Engineer: The target is the putative Se/S carrier protein-like domain-containing protein from Tissierella, possibly just one domain of it: MNKEVYGVATYKSTHHTIQAEGVFKEKGINFRTIPTPREITVSCGLAIIFPIDDLPKVEEIIDSNEINIDSIYKYTKNGSNNKAEKLR

The starting binder is a nanobody, numbered sequentially rather than by an antibody scheme: QVQLQESGGGLVQAGGSLRLSCAAAGRIDDSYSMGWFRQAPGKEREFVGTMLLAGDLTYYADSVKGRFIISRDNAKNTVYLQMNSLKPEDTAVYYCAARKGVSTRVENAAYWGQGTQVTVSS

Computed backbone of the complex, before any changes:
Amino acid sequence: MNKEVYGVATYKSTHHTIQAEGVFKEKGINFRTIPTPREITVSCGLAIIFPIDDLPKVEEIIDSNEINIDSIYKYTKNGSNNKAEKLR
Amino acid sequence: QVQLQESGGGLVQAGGSLRLSCAAAGRIDDSYSMGWFRQAPGKEREFVGTMLLAGDLTYYADSVKGRFIISRDNAKNTVYLQMNSLKPEDTAVYYCAARKGVSTRVENAAYWGQGTQVTVSS
């Protein structure tokens, strides 16, 4: 039973995703850029995945207008049974 | 347009437990977090813990991790802070706070309760 919980930030364009990568690196957030998970029904094909425990830090970056995020999801990986729940 | 009311404070001996409640009135939905900050005499108000209602995600200050547990009831307008293994340094006025999204910073809270005193005697 290998349940893993992440935050997934989605963006309106790949430009916004690349801009966010730079900011996440600068702030020291452990993240990866991934293809947008199939459980998330958005148009942009690139998203950023990060540890859910870092959500408050990501929220601070959003509040400071340093990145152009579209939505954030709670992404639960449970073997082959993945689930996405929209947080904002 | 959100009103918060804390309850459950009191006097407890070190090593004991206490449960605080925070009831919300007004328009609050799952996009909000509800949680607690505390202020000891002569100190700045500091983050204790919070729950983002979407997903029931909890975040705690390092000083309380493993000892304090945040939960909510079925009505989703009340959150609880179960405080276990209490120490004299946990003595403070505990304030319920709420905002859209999640933050651990005092300056980012949108709504505050009146506070409830917790006193831990040795």

Where do they meet?

Analyst: The site spans the target's helical residues Ile52, Asp53, Leu55, Pro56, Glu59, Glu60 and Asp63, and its strand residues Lys74 and Glu85 through Arg88. The binder's CDR2 covers the strands and the stretch from Ile52 to Pro56, while CDR3 lies along the helix. All structures and binding outcomes here are computed, not measured. Each variant is compared with the parent, meaning the best design so far.

Engineer: Hypothetically, would G101N make binding worse or better?

Analyst: Far worse, by prediction. Gly101 in CDR3 only grazes the target's Glu59, and with asparagine there is no reliable pose. That slight contact doesn't explain the drop.

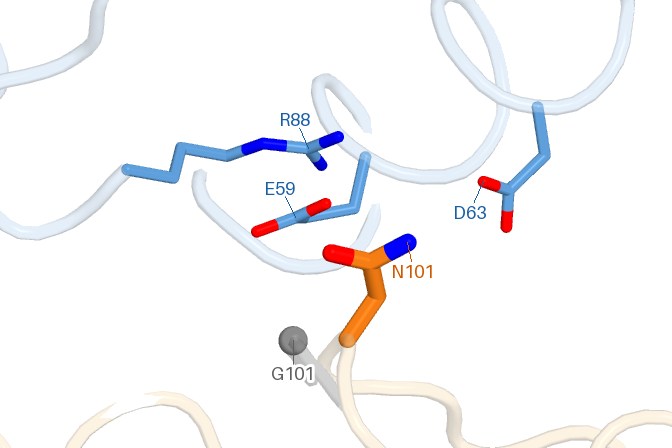
G101N laid onto the parent's pose near target Glu59, Asp63 and Arg88, with the old side chain gray, the new one orange and target residues blue. The close-ups each come from a single predicted structure, whose polar contacts are dashed; the description keeps to bonds found in a majority of the models.

Engineer: Does G55L+Y59F+G101R make the binder stickier?

Analyst: Yes, it is predicted to be stickier, and it becomes the parent. In CDR2, Leu55 trades glycine's backbone hydrogen bonding to the target's Lys74 and Glu85 for packing against both and Leu87. Phe59 gives up tyrosine's hydrogen bond to the target's Ile52 backbone but still rests on Asp53, Leu55 and Pro56. Arg101 forms a salt bridge with the target's Glu59, hydrogen-bonds to the Leu87 backbone and lies against Arg88 despite their like charges. The binder's Leu52 and Ala54 lose their packing on Leu87. No single swap can take the credit from this variant.

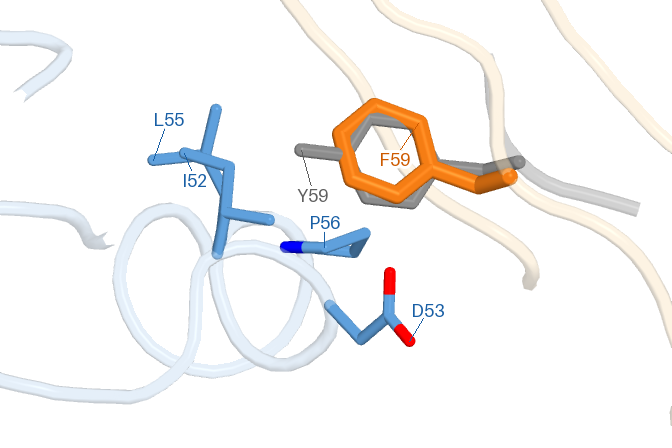
Y59F beside target Ile52, Asp53, Leu55 and Pro56.

Engineer: Comment on whether A54G+R99W+R101I favours or disfavours binding.

Analyst: It strongly disfavours predicted binding, leaving no dependable pose. Ala54 hardly reaches the target's Leu87, but Arg99 and Arg101 pair with its Asp63 and Glu59. Putting hydrophobic side chains opposite those acids is a plausible cause, though the swaps aren't separated.

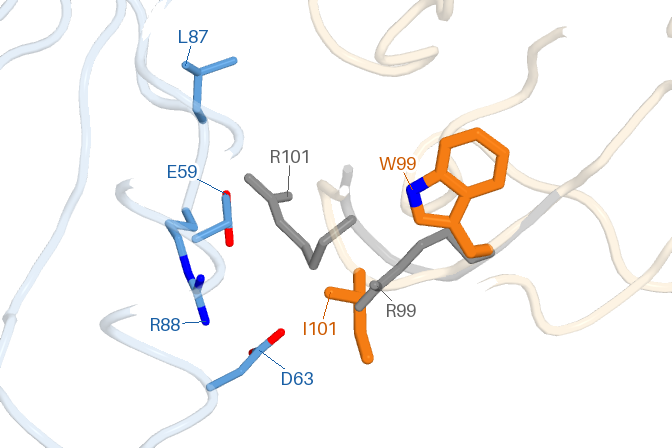
R101I and R99W laid onto the parent's pose near target Glu59, Asp63, Leu87 and Arg88.

Engineer: Briefly, what is the expected effect of L57Y?

Analyst: It is expected to diminish binding sharply. The binder's Leu57, in CDR2, nestles among the target's Ile52, Lys74 and Leu87. Tyrosine yields no trustworthy pose, perhaps because its ring and hydroxyl suit that largely greasy spot poorly.

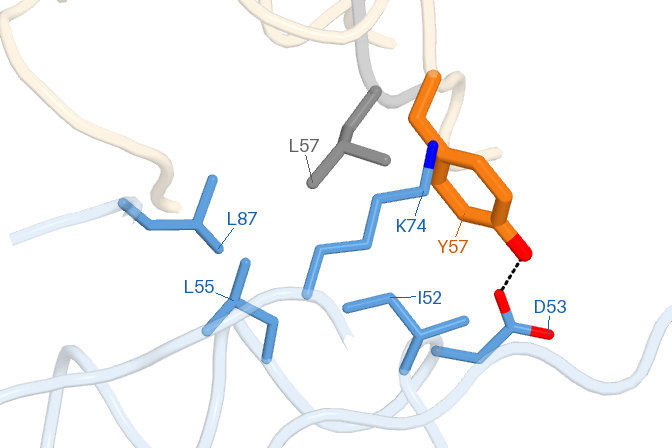
L57Y among target Ile52, Asp53, Leu55, Lys74 and Leu87.

Engineer: Assuming V102K+T104I+R105K were built, would it beat the parent?

Analyst: Probably not; it is predicted to fall far short, without a settled pose. In the parent's CDR3, Val102 touches the target's Leu55 and Pro56, Thr104 touches Pro56, and Arg105 pairs with Glu60. Placing lysine's charge on a nonpolar patch may be costly, but any of the swaps could contribute.

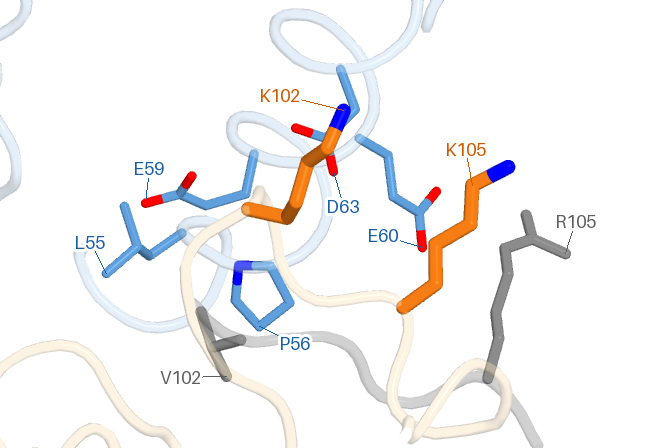
V102K and R105K laid onto the parent's pose near target Leu55, Pro56, Glu59, Glu60 and Asp63.

Engineer: Would R101Q make binding worse or better?

Analyst: Much worse in the model, with no convincing placement. Glutamine can hydrogen-bond, but it is neutral and shorter. The parent seems to depend on arginine's charge and reach to link the target's Glu59 with the Leu87 backbone.

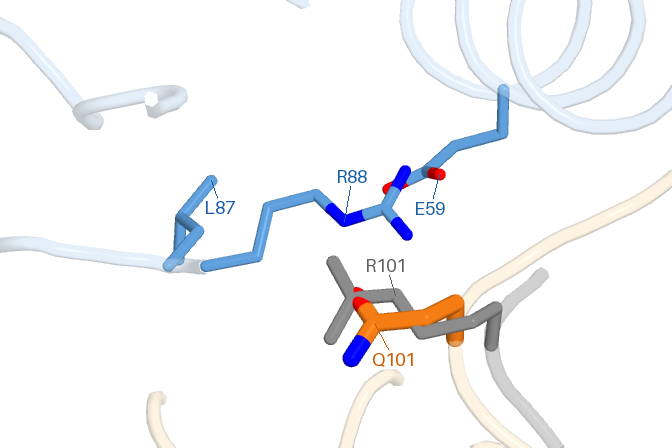
R101Q near target Glu59, Leu87 and Arg88.

Engineer: Is the binder stickier with F59Y+R101G+V102L?

Analyst: No, it is predicted to be far less sticky, and its pose is uncertain. This restores the starting residues at binder positions 59 and 101, removing the salt bridge to the target's Glu59, and enlarges the side chain facing its Leu55 and Pro56. The blame can't be divided here.

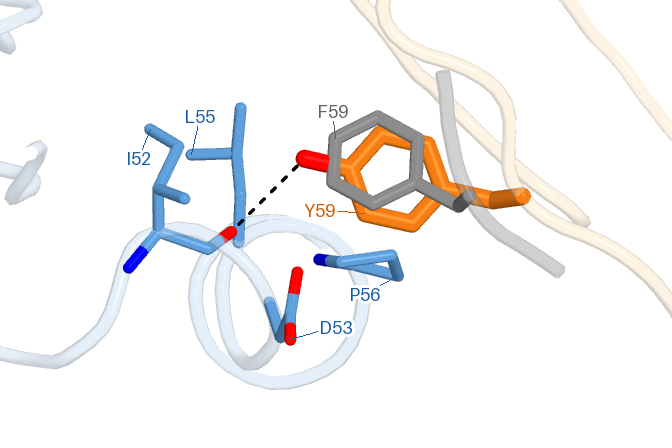
F59Y near target Ile52, Asp53, Leu55 and Pro56.

Engineer: Does T104W favour or disfavour binding?

Analyst: It heavily disfavours binding in the prediction. The binder's small Thr104 sits against the target's Pro56, and tryptophan gives no credible pose. Its large ring system may not fit so close to the helix.

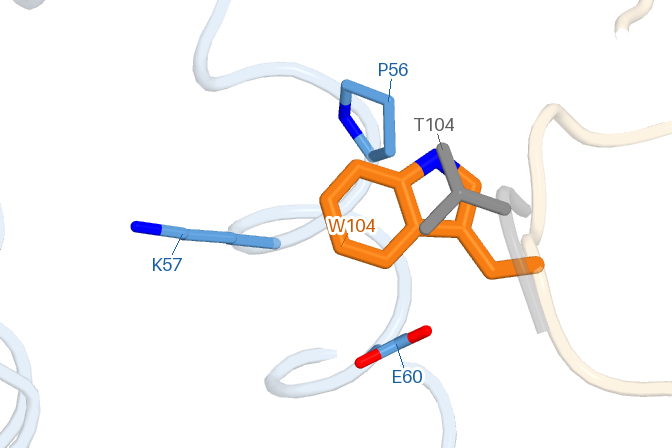
T104W near target Pro56, Lys57 and Glu60.

Engineer: In short, what should I expect from S103T?

Analyst: It is expected to diminish binding. Ser103 in CDR3 only brushes the target's Pro56 and Glu60, and threonine does the same. The contacts don't explain why an added methyl group costs anything.

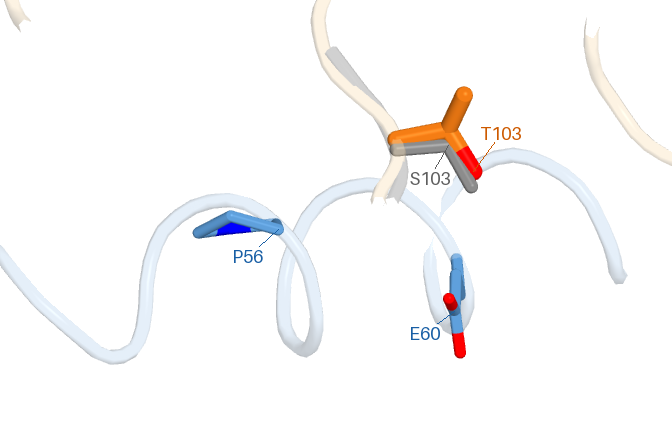
S103T near target Pro56 and Glu60.

Engineer: If F59Q were built, would it outdo the parent?

Analyst: Probably not; the model puts it far behind and finds no reliable pose. The binder's Phe59 lays a flat, nonpolar ring against the target's Asp53, Leu55 and Pro56. Flexible, polar glutamine is presumably a poor substitute for that surface.

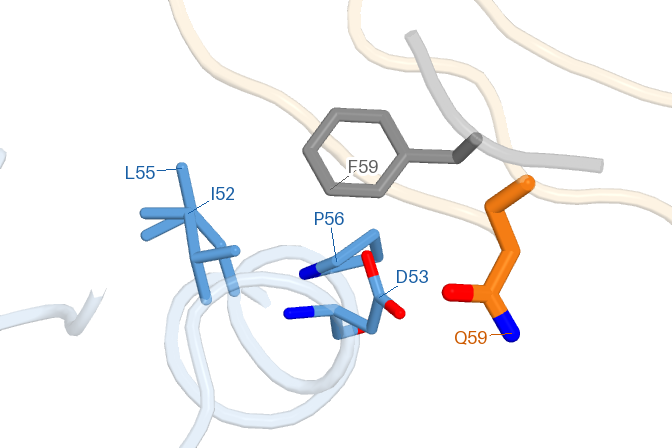
F59Q beside target Ile52, Asp53, Leu55 and Pro56.

Engineer: Hypothetically, would F59Y alone be worse or better?

Analyst: Far worse, as computed, with no firm pose. That is striking, because tyrosine hydrogen-bonds to the target's Ile52 backbone in the starting design. The parent's other swaps may change how the ring sits, leaving the hydroxyl unwelcome. A contact seen in one design needn't transfer to another.

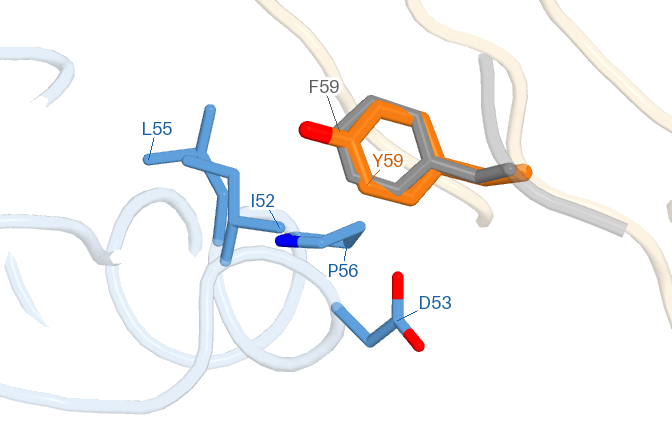
F59Y on its own, beside target Ile52, Asp53, Leu55 and Pro56.

Engineer: Does L55W make it stickier?

Analyst: No, much less sticky by prediction. Like the binder's Leu55, tryptophan lies against the target's Lys74, Glu85 and Leu87. Over in CDR3, Thr104 gains a hydrogen bond to the target's Glu60 while Arg105 loses its salt bridge there. The bulkier ring may shift the binder, but these contacts don't clearly account for so large a loss.

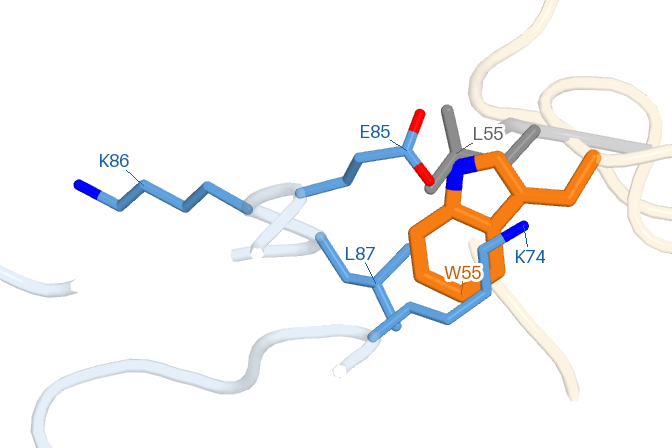
L55W against target Lys74, Glu85, Lys86 and Leu87.

Engineer: Comment on whether V102L by itself favours binding.

Analyst: It neither favours nor disfavours predicted binding, so the parent stays. Leucine keeps valine's contacts with the target's Leu55 and Pro56 and also reaches Glu59, while the binder's Leu57 slips off the target's Ile52. Gain and loss may cancel. This suggests that the reversions, rather than V102L, drive the drop in F59Y+R101G+V102L.

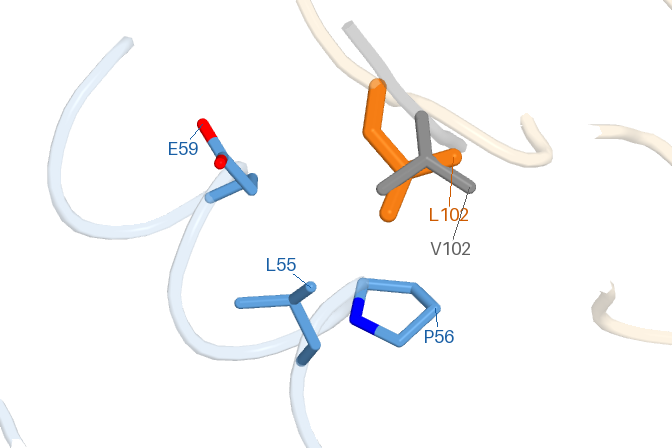
V102L against target Leu55, Pro56 and Glu59.

Engineer: What is the expected effect of A54I, in brief?

Analyst: It is expected to enhance binding, and this variant becomes the parent. Alanine at this CDR2 position scarcely meets the target's Leu87, whereas isoleucine packs against it. The added hydrophobic contact apparently outweighs losing the salt bridge between the binder's Arg105 and the target's Glu60.

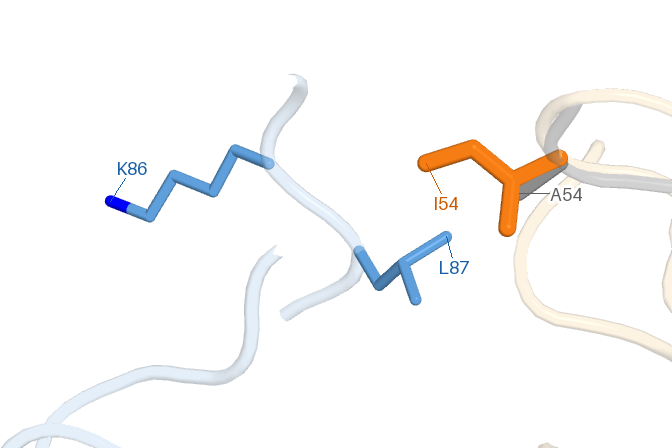
A54I beside target Lys86 and Leu87.

Engineer: Assuming L55I were built, would it beat this parent?

Analyst: Probably not; it is predicted to fall well short. Isoleucine retains the target's Lys74 and Leu87 but misses Glu85, and the binder's Leu57 loses touch with Leu87. The two isomers branch at different carbons, so shape seems to matter here beyond hydrophobicity.

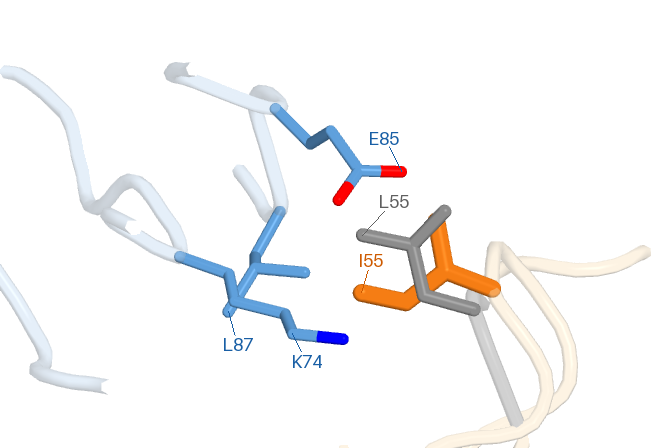
L55I near target Lys74, Glu85 and Leu87.

Engineer: Would L57K leave binding worse or better?

Analyst: Far worse, according to the model, which can't place it with confidence. Lysine would bring a positive charge to where leucine meets the target's Ile52 and Leu87, right beside the positive Lys74. Both burial and repulsion could count against it.

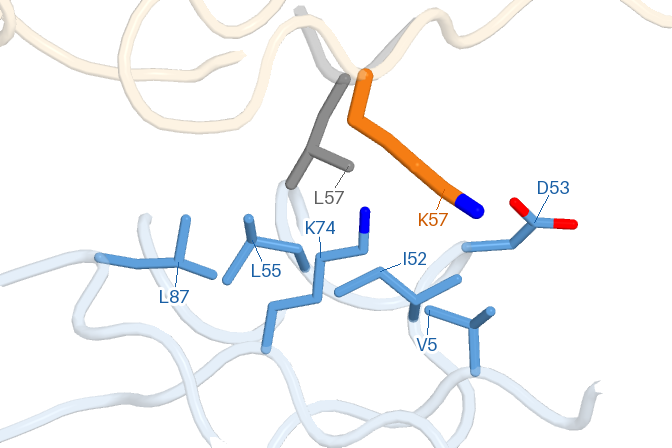
L57K laid onto the parent's pose near target Val5, Ile52, Asp53, Leu55, Lys74 and Leu87.

Engineer: Does F59H make the binder stickier?

Analyst: No, it is predicted to be far less sticky, with no dependable pose. Histidine keeps a flat ring, but a smaller, more polar one, which probably suits the target's Leu55 and Pro56 less well than phenylalanine does.

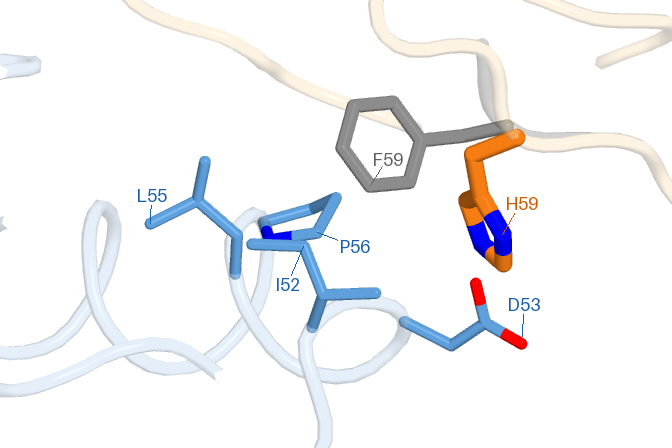
F59H laid onto the parent's pose near target Ile52, Asp53, Leu55 and Pro56.

Engineer: Does L57V favour or disfavour binding?

Analyst: Neither; predicted binding is about level, and the parent keeps leucine. Valine still touches the target's Ile52 but no longer reaches Lys74 or Leu87. Given the tyrosine and lysine results, a compact, nonpolar side chain appears to matter more than those extra contacts.

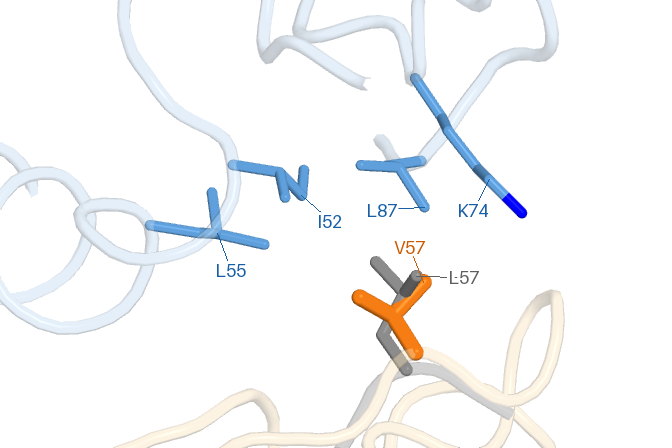
L57V near target Ile52, Leu55, Lys74 and Leu87.

Engineer: Give me the short answer on F59L.

Analyst: It is expected to diminish binding greatly, and no reliable pose emerges. Leucine is hydrophobic but lacks phenylalanine's broad face for covering the target's Asp53, Leu55 and Pro56. Together with the other swaps here, that suggests a need for a ring that is both flat and nonpolar.

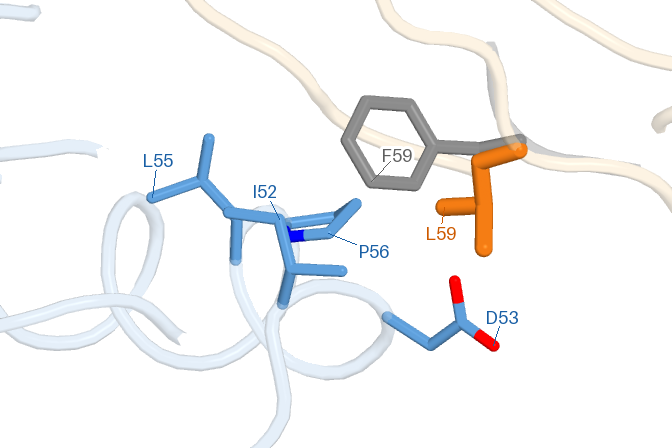
F59L laid onto the parent's pose near target Ile52, Asp53, Leu55 and Pro56.

Engineer: Which design comes out best overall?

Analyst: The one carrying A54I+G55L+Y59F+G101R. It is predicted to bind far better than the start, with moderate confidence in its modelled interface: QVQLQESGGGLVQAGGSLRLSCAAAGRIDDSYSMGWFRQAPGKEREFVGTMLLILDLTFYADSVKGRFIISRDNAKNTVYLQMNSLKPEDTAVYYCAARKRVSTRVENAAYWGQGTQVTVSS

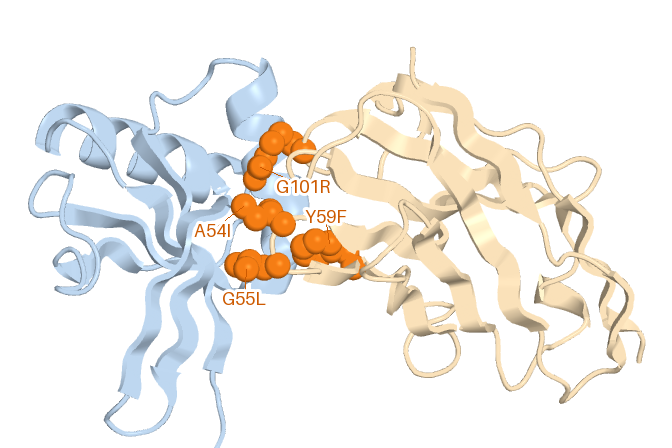
The whole final complex, with the target pale blue, the binder pale orange and side chains that differ from the start as orange spheres.

Engineer: So what does this target want from a binder?

Analyst: The predictions favour a closely fitted hydrophobic CDR2. That means Ile54 on the target's Leu87, Leu55 across its Lys74, Glu85 and Leu87, leucine or valine at 57 against its Ile52, and Phe59 over its Asp53, Leu55 and Pro56.

In CDR3, they favour Arg101 linking the target's Glu59 and Leu87 backbone, valine or leucine at 102, and small residues near the target's Pro56: Thr104, and Ser103, which hydrogen-bonds to Glu60 in the final model. Arg99 pairs with the target's Asp63 and Arg105 rests on Glu60, though neither is swapped alone.

In these parents, the predictions argue against tryptophan or isoleucine at binder position 55, tyrosine or lysine at 57, every tested replacement for Phe59, a neutral residue in place of Arg101, threonine at 103 and tryptophan at 104.